# Nanobody mutants against a bacterial nucleotidyltransferase domain-containing protein

Target, a bacterial nucleotidyltransferase domain-containing protein: MTDGLTPEKRKAIVDTLTANPKVERIVLFGSRAIGTFRTTSDIDIALFGENLTLSDQAALAEAIAELPIAQRVDLLVYHSIENATLREEINQHGVEWFARDKLISG

Starting nanobody (VHH, numbered sequentially along the chain): EVQLVESGGGLVQPGGSLTLSCAASGFPVSERLMAWYRQAPGKKRELVAFIQRSGIANYMDSVKGRFTISRDNAKNSVYLQMNSLRAEDTAVYYCAASRKGKPPGSWGQGTLVTVSS

The predicted pose of the binder on its target:
Amino acid sequence: MTDGLTPEKRKAIVDTLTANPKVERIVLFGSRAIGTFRTTSDIDIALFGENLTLSDQAALAEAIAELPIAQRVDLLVYHSIENATLREEINQHGVEWFARDKLISG
Amino acid sequence: EVQLVESGGGLVQPGGSLTLSCAASGFPVSERLMAWYRQAPGKKRELVAFIQRSGIANYMDSVKGRFTISRDNAKNSVYLQMNSLRAEDTAVYYCAASRKGKPPGSWGQGTLVTVSS
Repeated sequence: MTDGLTPEKRKAIVDTLTANPKVERIVLFGSRAIGTFRTTSDIDIALFGENLTLSDQAALAEAIAELPIAQRVDLLVYHSIENATLREEINQHGVEWFARDKLISG
Repeated sequence: EVQLVESGGGLVQPGGSLTLSCAASGFPVSERLMAWYRQAPGKKRELVAFIQRSGIANYMDSVKGRFTISRDNAKNSVYLQMNSLRAEDTAVYYCAASRKGKPPGSWGQGTLVTVSS
């Protein structure tokens, strides 16, 4: 299943987020990860990094908002997610776009 | 011309509530990350809450569960509902919008919130 995103768009998102060294993993989730998306669907991203602060999250979201990407990119920080069902969705169906340590990546 | 005008501040007792408003002109609030900052006397300006274009909201730890940021696209406005106010919430509150990789170039006048007996 494709996620409906060009390699250029994916690269732009990954490069923007990984410029912050606190970002350890980037995982696509939601409709694009499971193949139920429409062209206009949001791009749902889970960020992993235990040291990401509120200011880090805001700065990353602002940087993403400046990209020439028509779809909205939703950034959630995994360790801040309280909903267990959502965490399980990310763990079971998420598509890893980036990991800093190959021994940890899927 | 882009403008953000804060309002709704005032004097309130501990445990009280206030709703702050941010009226935007010159751009749709739906197209940007919107945020509330605050600055207490003698302290650095700090980020309190932000809301992503999708509506996902994030909060600093000390206000989580007490404050709610929201957006009304039809009124082109952003709100901060502040409940269970404490003395440490006393500050001038500022509304801000995302910018191209930089913090706001200038801040508005803000709206003063004073929590005092």

All structures were computed rather than measured, and every statement about binding is a prediction drawn from the modelled interface.

## 1. K100P

K100P in CDR3 was predicted to be tolerated, ranking level with the starting nanobody, which served as the reference. The lysine had rested against target E66 and hydrogen-bonded to it through the backbone. Proline, which has no backbone NH, kept the packing and lost the bond at no apparent net cost. The replacement was not carried forward.

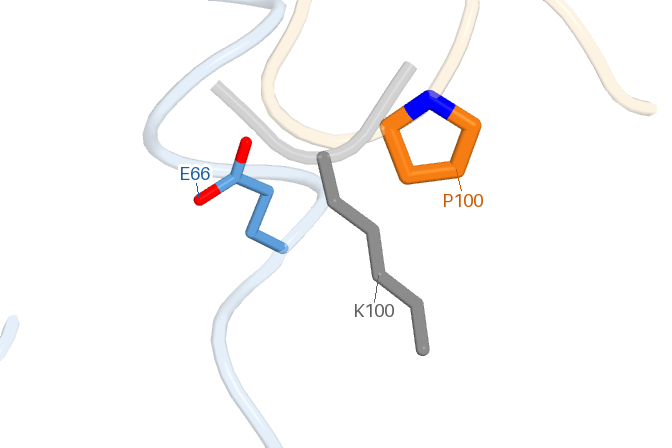
K100P beside target E66, with the old side chain in gray, the new one in orange and the target in blue. These views use one predicted model apiece and draw its polar contacts as dashes; the discussion ignores those that don't recur across predictions.

## 2. L33F

The CDR1 replacement L33F left predicted binding about unchanged. Leucine had touched target A61, and the phenyl ring covered both A58 and A61, whose small side chains leave room on the target helix. Binder R53 lost its backbone hydrogen bond to target R72, which may have offset the wider packing. The reference kept L33.

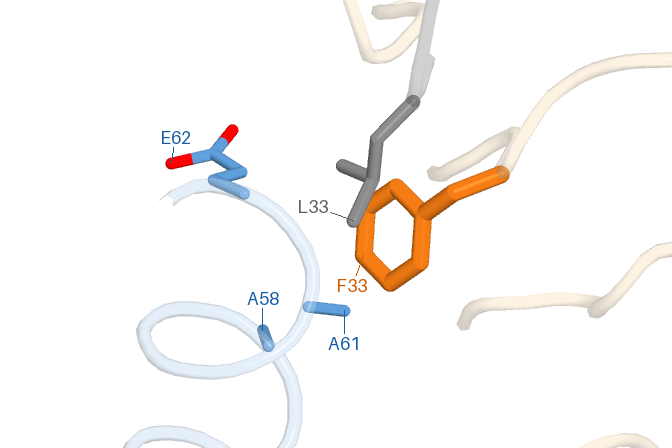
L33F with target A58, A61 and E62.

## 3. L33K and F50L

The mutant combining L33K and F50L underperformed badly in silico. In the reference, L33 met target A61, while F50 in CDR2 lay across target L54, Q57 and A58. The mutant could not be placed reliably on the target. Adding a charge and removing an aromatic ring could each disturb this largely nonpolar patch, but their effects were not separated.

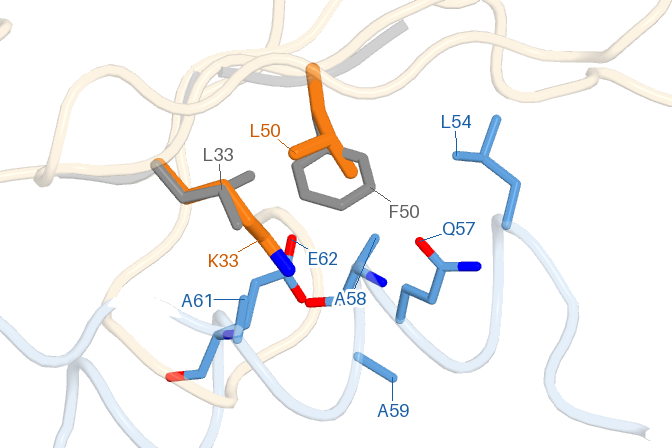
F50L and L33K laid onto the reference pose, with target L54, Q57, A58, A59, A61 and E62.

## 4. S54D and G101H

With S54D and G101H, the nanobody was predicted to bind worse. S54 in CDR2 had hydrogen-bonded to target D74, and the backbone of G101 in CDR3 to target E66. Modelling gave no dependable complex for the mutant. Repulsion between the new aspartate and target D74 is plausible, although the histidine may also have contributed.

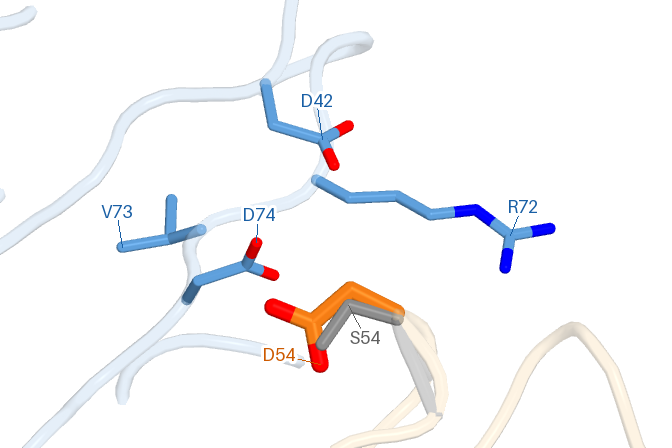
S54D superposed on the reference pose, near target D42, R72, V73 and D74.

## 5. Q52H and K102R

Together, Q52H and K102R were predicted to be severely damaging. Q52 in CDR2 had packed against target L75 and hydrogen-bonded to its backbone, whereas K102 in CDR3 had no lasting contact. The mutant's binding mode was uncertain. Histidine is the likelier cause, since a rigid ring cannot easily reproduce the reach of glutamine's amide.

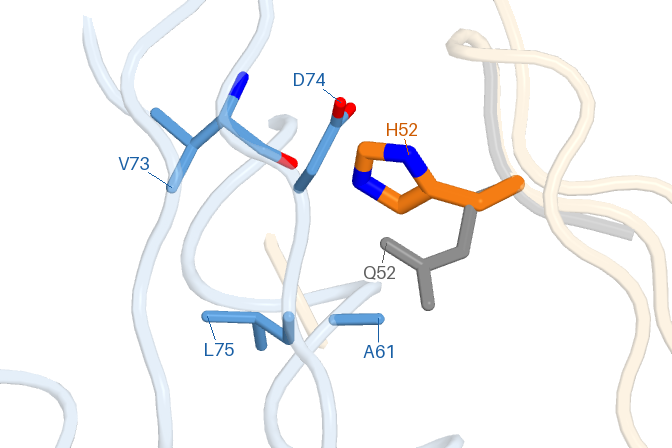
Q52H overlaid on the reference pose, with target A61, V73, D74 and L75.

## 6. I56R and G105K

The mutant carrying I56R and G105K outperformed the reference in silico by a wide margin. I56 in CDR2 had lain against target D74 and L76. Arginine preserved that packing and added a salt bridge to D74, a good match for a strand where acidic and nonpolar side chains sit side by side. Neither glycine nor lysine at CDR3 position 105 contacted the target steadily at this stage.

Elsewhere, binder L33, R53 and S54 gained packing against target A58, A65 and D74, respectively. The salt bridge is the most direct explanation, but neither replacement was tested alone. Both were carried forward in the new reference.

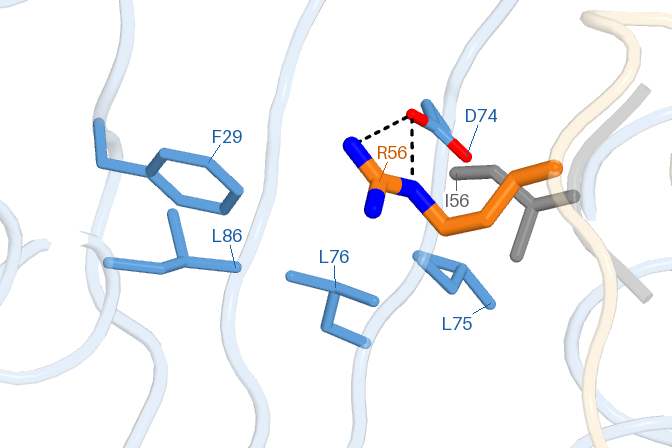
I56R with target F29, D74, L75, L76 and L86.

## 7. R53A

R53A in CDR2 was predicted to be damaging. Alanine retained the backbone hydrogen bond to target R72 but no longer reached target A65 as arginine had. This suggests that the side chain contributed something beyond the backbone bond, and R53 stayed.

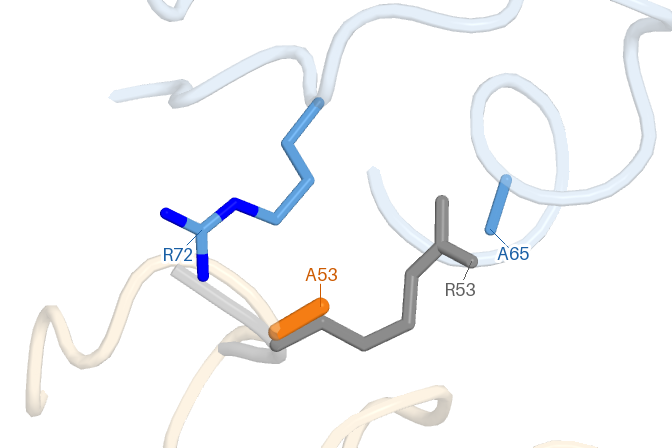
R53A next to target A65 and R72.

## 8. N58S and G101R

Combining N58S with G101R gave a nanobody predicted to bind better. In the reference, N58 in CDR2 had simply packed against target Q57, and the smaller serine formed a hydrogen bond with it. G101 had by then no persistent contact, and arginine only grazed target E66, although its charge suits that acidic neighbourhood. Binder R53 lost its packing against target A65. Either replacement could account for the gain, and both entered the reference.

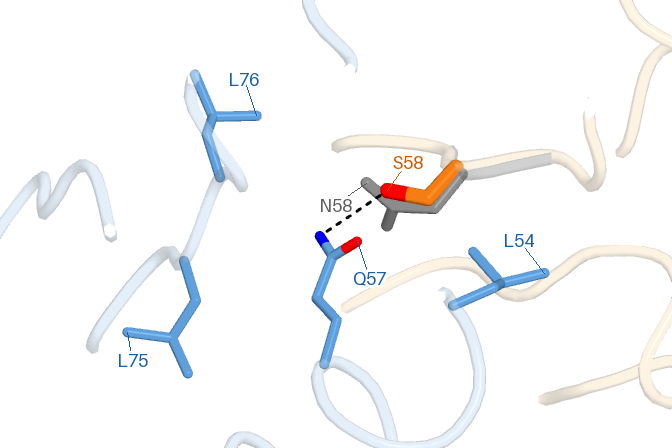
N58S with target L54, Q57, L75 and L76.

## 9. Q52G

On its own, Q52G underperformed drastically in silico. The glutamine had hydrogen-bonded to target D74 and the L75 backbone while packing against L75. With the side chain gone, no convincing complex emerged. Q52 probably anchored CDR2 to the target strand, and glycine may also have loosened the loop.

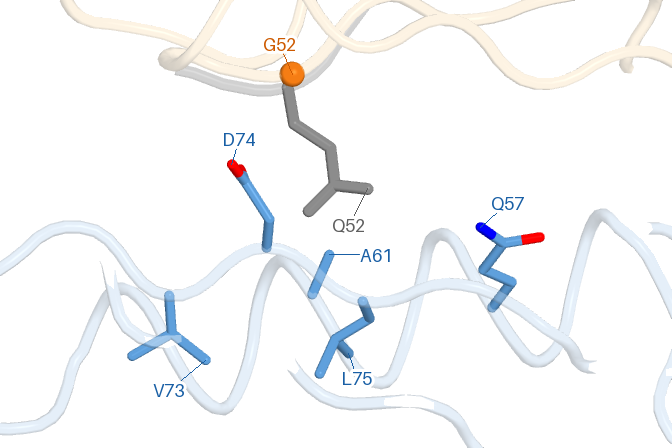
Q52G laid onto the reference pose, with target Q57, A61, V73, D74 and L75.

## 10. F50Y and S58Q

The F50Y and S58Q mutant was predicted to bind far worse. Tyrosine covered target L54, Q57 and A58 just as phenylalanine had. Glutamine gave up the serine's hydrogen bond to target Q57 and made only glancing contact with L54, Q57 and S80. The cost could have come from that lost bond, from crowding a hydroxyl into the nonpolar patch, or from both.

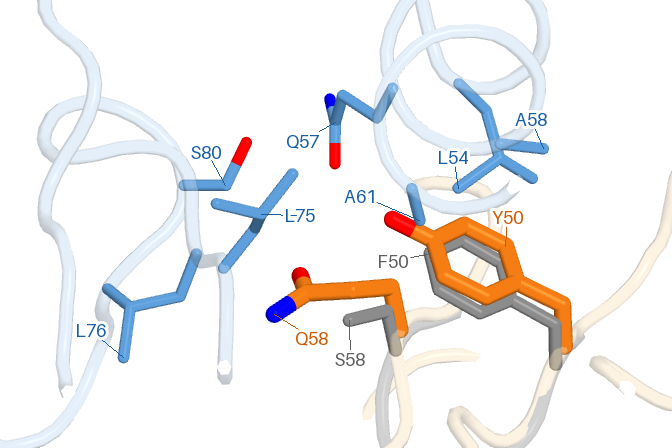
F50Y and S58Q with target L54, Q57, A58, A61, L75, L76 and S80.

## 11. F50M and Q52Y

Pairing F50M with Q52Y was predicted to be highly damaging. It removed both the ring lying on target L54, Q57 and A58 and the amide bonded to target D74 and L75. No trustworthy placement was found. Flexible methionine may cover the helix poorly and tyrosine may be too bulky beside the strand, but the share of each is unknown.

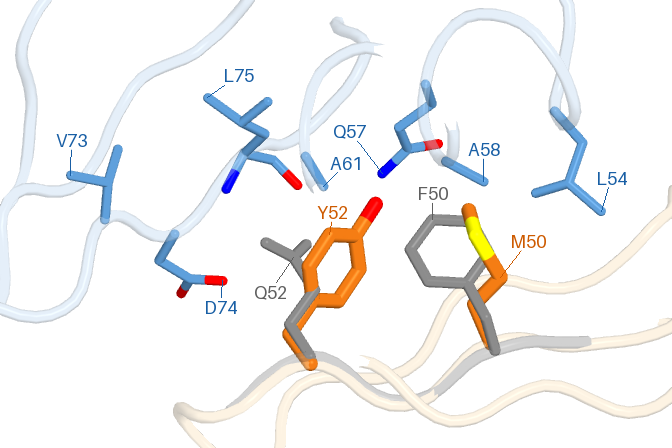
Q52Y and F50M superposed on the reference pose, with target L54, Q57, A58, A61, V73, D74 and L75.

## 12. S54H

S54H underperformed the reference heavily in silico. Serine had both touched and hydrogen-bonded to target D74. Histidine packed against target R72 and D74 and bonded instead to the V73 backbone, while binder R53 lost its backbone bond to target R72. The larger ring seems to have made its new contacts at the expense of the loop's existing fit.

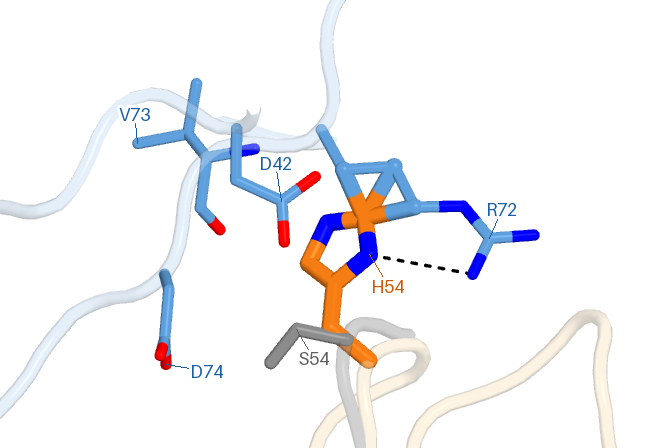
S54H among target D42, R72, V73 and D74.

## 13. S54Q and R101K

With S54Q and R101K, predicted binding was worse. Glutamine kept the serine's hydrogen bond and packing with target D74, and lysine brushed target E66 as lightly as arginine had. These essentially unchanged contacts do not explain the decline.

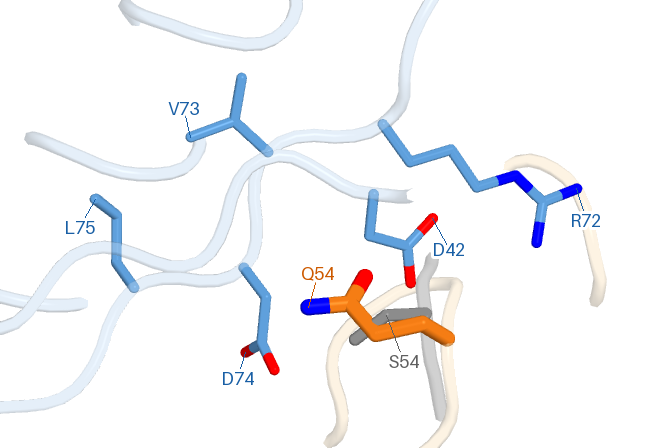
S54Q with target D42, R72, V73, D74 and L75.

## 14. Q52W

The Q52W mutant was predicted to bind much worse. It replaced the amide that had bonded to target D74 and the L75 backbone, and its position on the target could not be established. The indole was probably too large and wrongly shaped to take over those polar contacts.

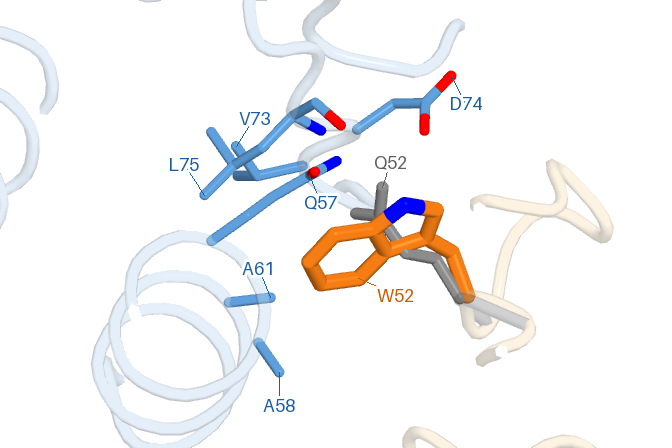
Q52W overlaid on the reference pose, with target Q57, A58, A61, V73, D74 and L75.

## 15. P104G

P104G in CDR3 outperformed the reference in silico. Neither proline nor glycine made sustained contact with the target, but binder L33, Q52 and R53 gained packing against target E62, A61 and A65, respectively. The effect was presumably indirect: releasing proline's backbone constraint may have let the loops settle more closely. This mutant became the reference.

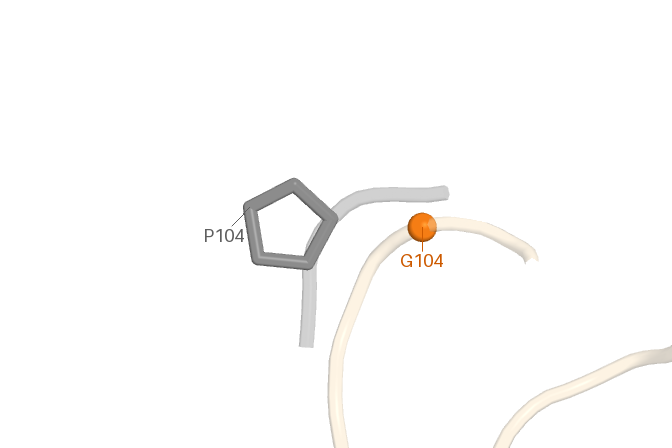
P104G, with no target residue near enough to be drawn.

## 16. F50Q and S54D

F50Q with S54D was predicted to be very damaging. F50 had covered target L54, Q57 and A58, and S54 had bonded to and packed against target D74. The mutant yielded no reliable bound structure. A polar amide on the nonpolar patch and a carboxylate facing D74 are both plausible causes.

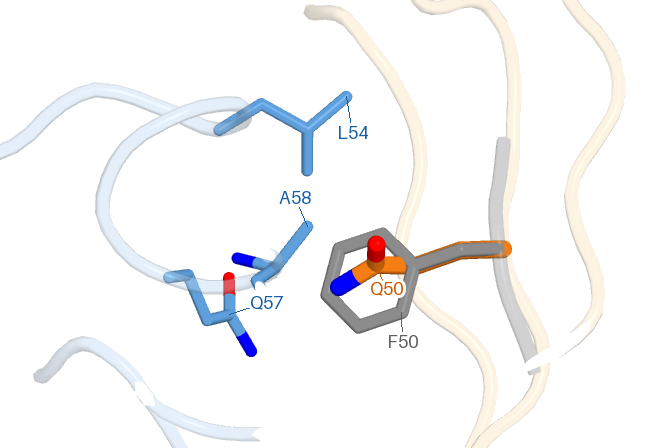
F50Q laid onto the reference pose, with target L54, Q57 and A58.

## 17. R53I

R53I performed about as well as the reference in silico. Arginine's packing against target A65 and its backbone bond to target R72 gave way to isoleucine packing against R72. Given the decline with alanine, side-chain bulk may matter more here than positive charge. The reference retained R53.

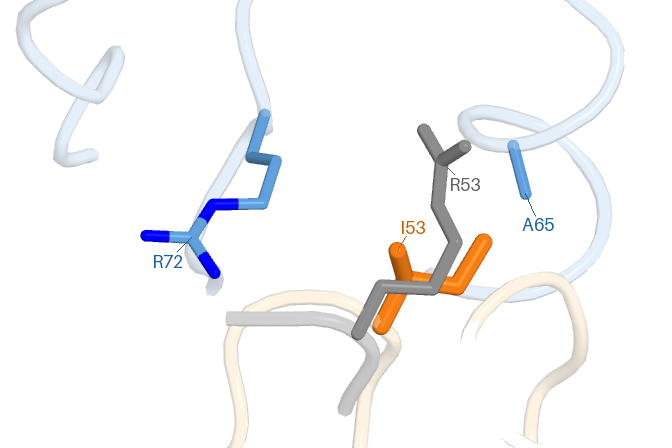
R53I beside target A65 and R72.

## 18. Q52N

With Q52N, the nanobody was predicted to bind far worse. Glutamine had packed against target A61 and L75 and hydrogen-bonded to the L75 backbone. Asparagine bonded to target D74 instead, and binder S54 lost its packing against that residue. Asparagine offers the same amide on a chain one methylene shorter, so reach appears to be critical.

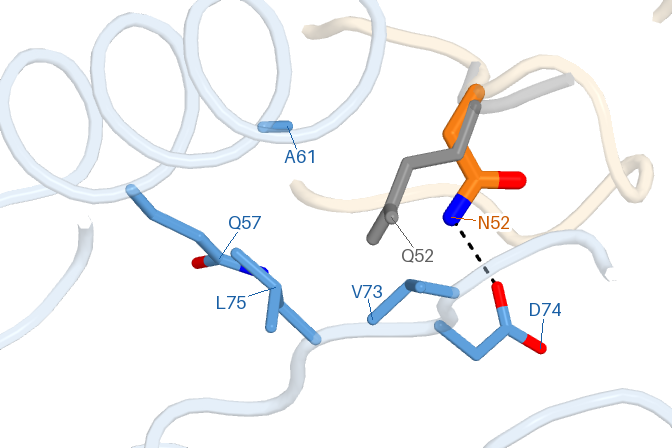
Q52N with target Q57, A61, V73, D74 and L75.

## 19. L33Y

L33Y underperformed sharply in silico. Leucine had touched target A58 and E62, and tyrosine added A61. However, binder Q52 and R53 lost their packing against target A61 and A65, and binder K64 lost a hydrogen bond to the backbone of target S80. Phenylalanine had been tolerated, so the extra hydroxyl may have displaced the nanobody, though that comparison involved an earlier reference. L33 was kept.

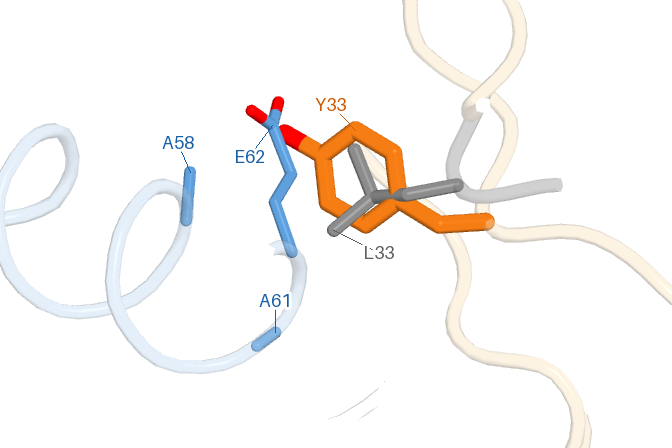
L33Y against target A58, A61 and E62.

## Final design and what the predictions favor

The best design carried I56R, N58S, G101R, P104G and G105K. It was predicted to bind far better than the starting nanobody, and its interface was modelled with confidence.

Final sequence: EVQLVESGGGLVQPGGSLTLSCAASGFPVSERLMAWYRQAPGKKRELVAFIQRSGRASYMDSVKGRFTISRDNAKNSVYLQMNSLRAEDTAVYYCAASRKRKPGKSWGQGTLVTVSS

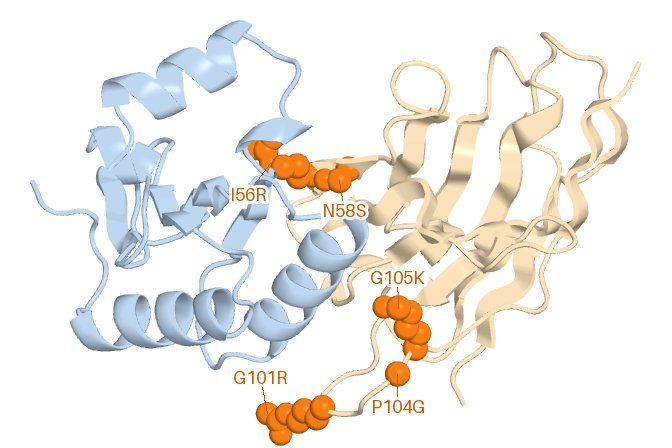
The final complex, with the target in pale blue, the nanobody in pale orange and side chains that differ from the start as orange spheres.

CDR2 carried most of the modelled interface. Along the target strand, the predictions favor glutamine at binder position 52 to reach the L75 backbone, a small serine at 54 to bond with D74, and arginine at 56 to pair with D74 while lying against L76. At binder position 53, they favor a substantial side chain, arginine or isoleucine, over alanine.

Against the target helix, they favor nonpolar binder residues: F50 over target L54, Q57 and A58, flanked by L33 and framework L47. Serine at binder position 58 supplied a hydrogen bond to target Q57, and framework K64 another to the backbone of target S80.

Near the helix's acidic residues, they favor a CDR3 with glycine at 104 and appear to accommodate basic side chains. In the final model, binder K105 formed a salt bridge with target E62, binder S98 packed against the same glutamate, and the binder's R101 backbone bonded to target E66. The replacements at 56, 58, 101 and 105 arrived in pairs, so their individual value remains uncertain.

The predictions argue against replacing binder Q52, enlarging S54 or placing tyrosine at 33. On the evidence of paired replacements only, they also disfavor giving up F50, putting a charge at 33 or setting an acidic side chain opposite target D74.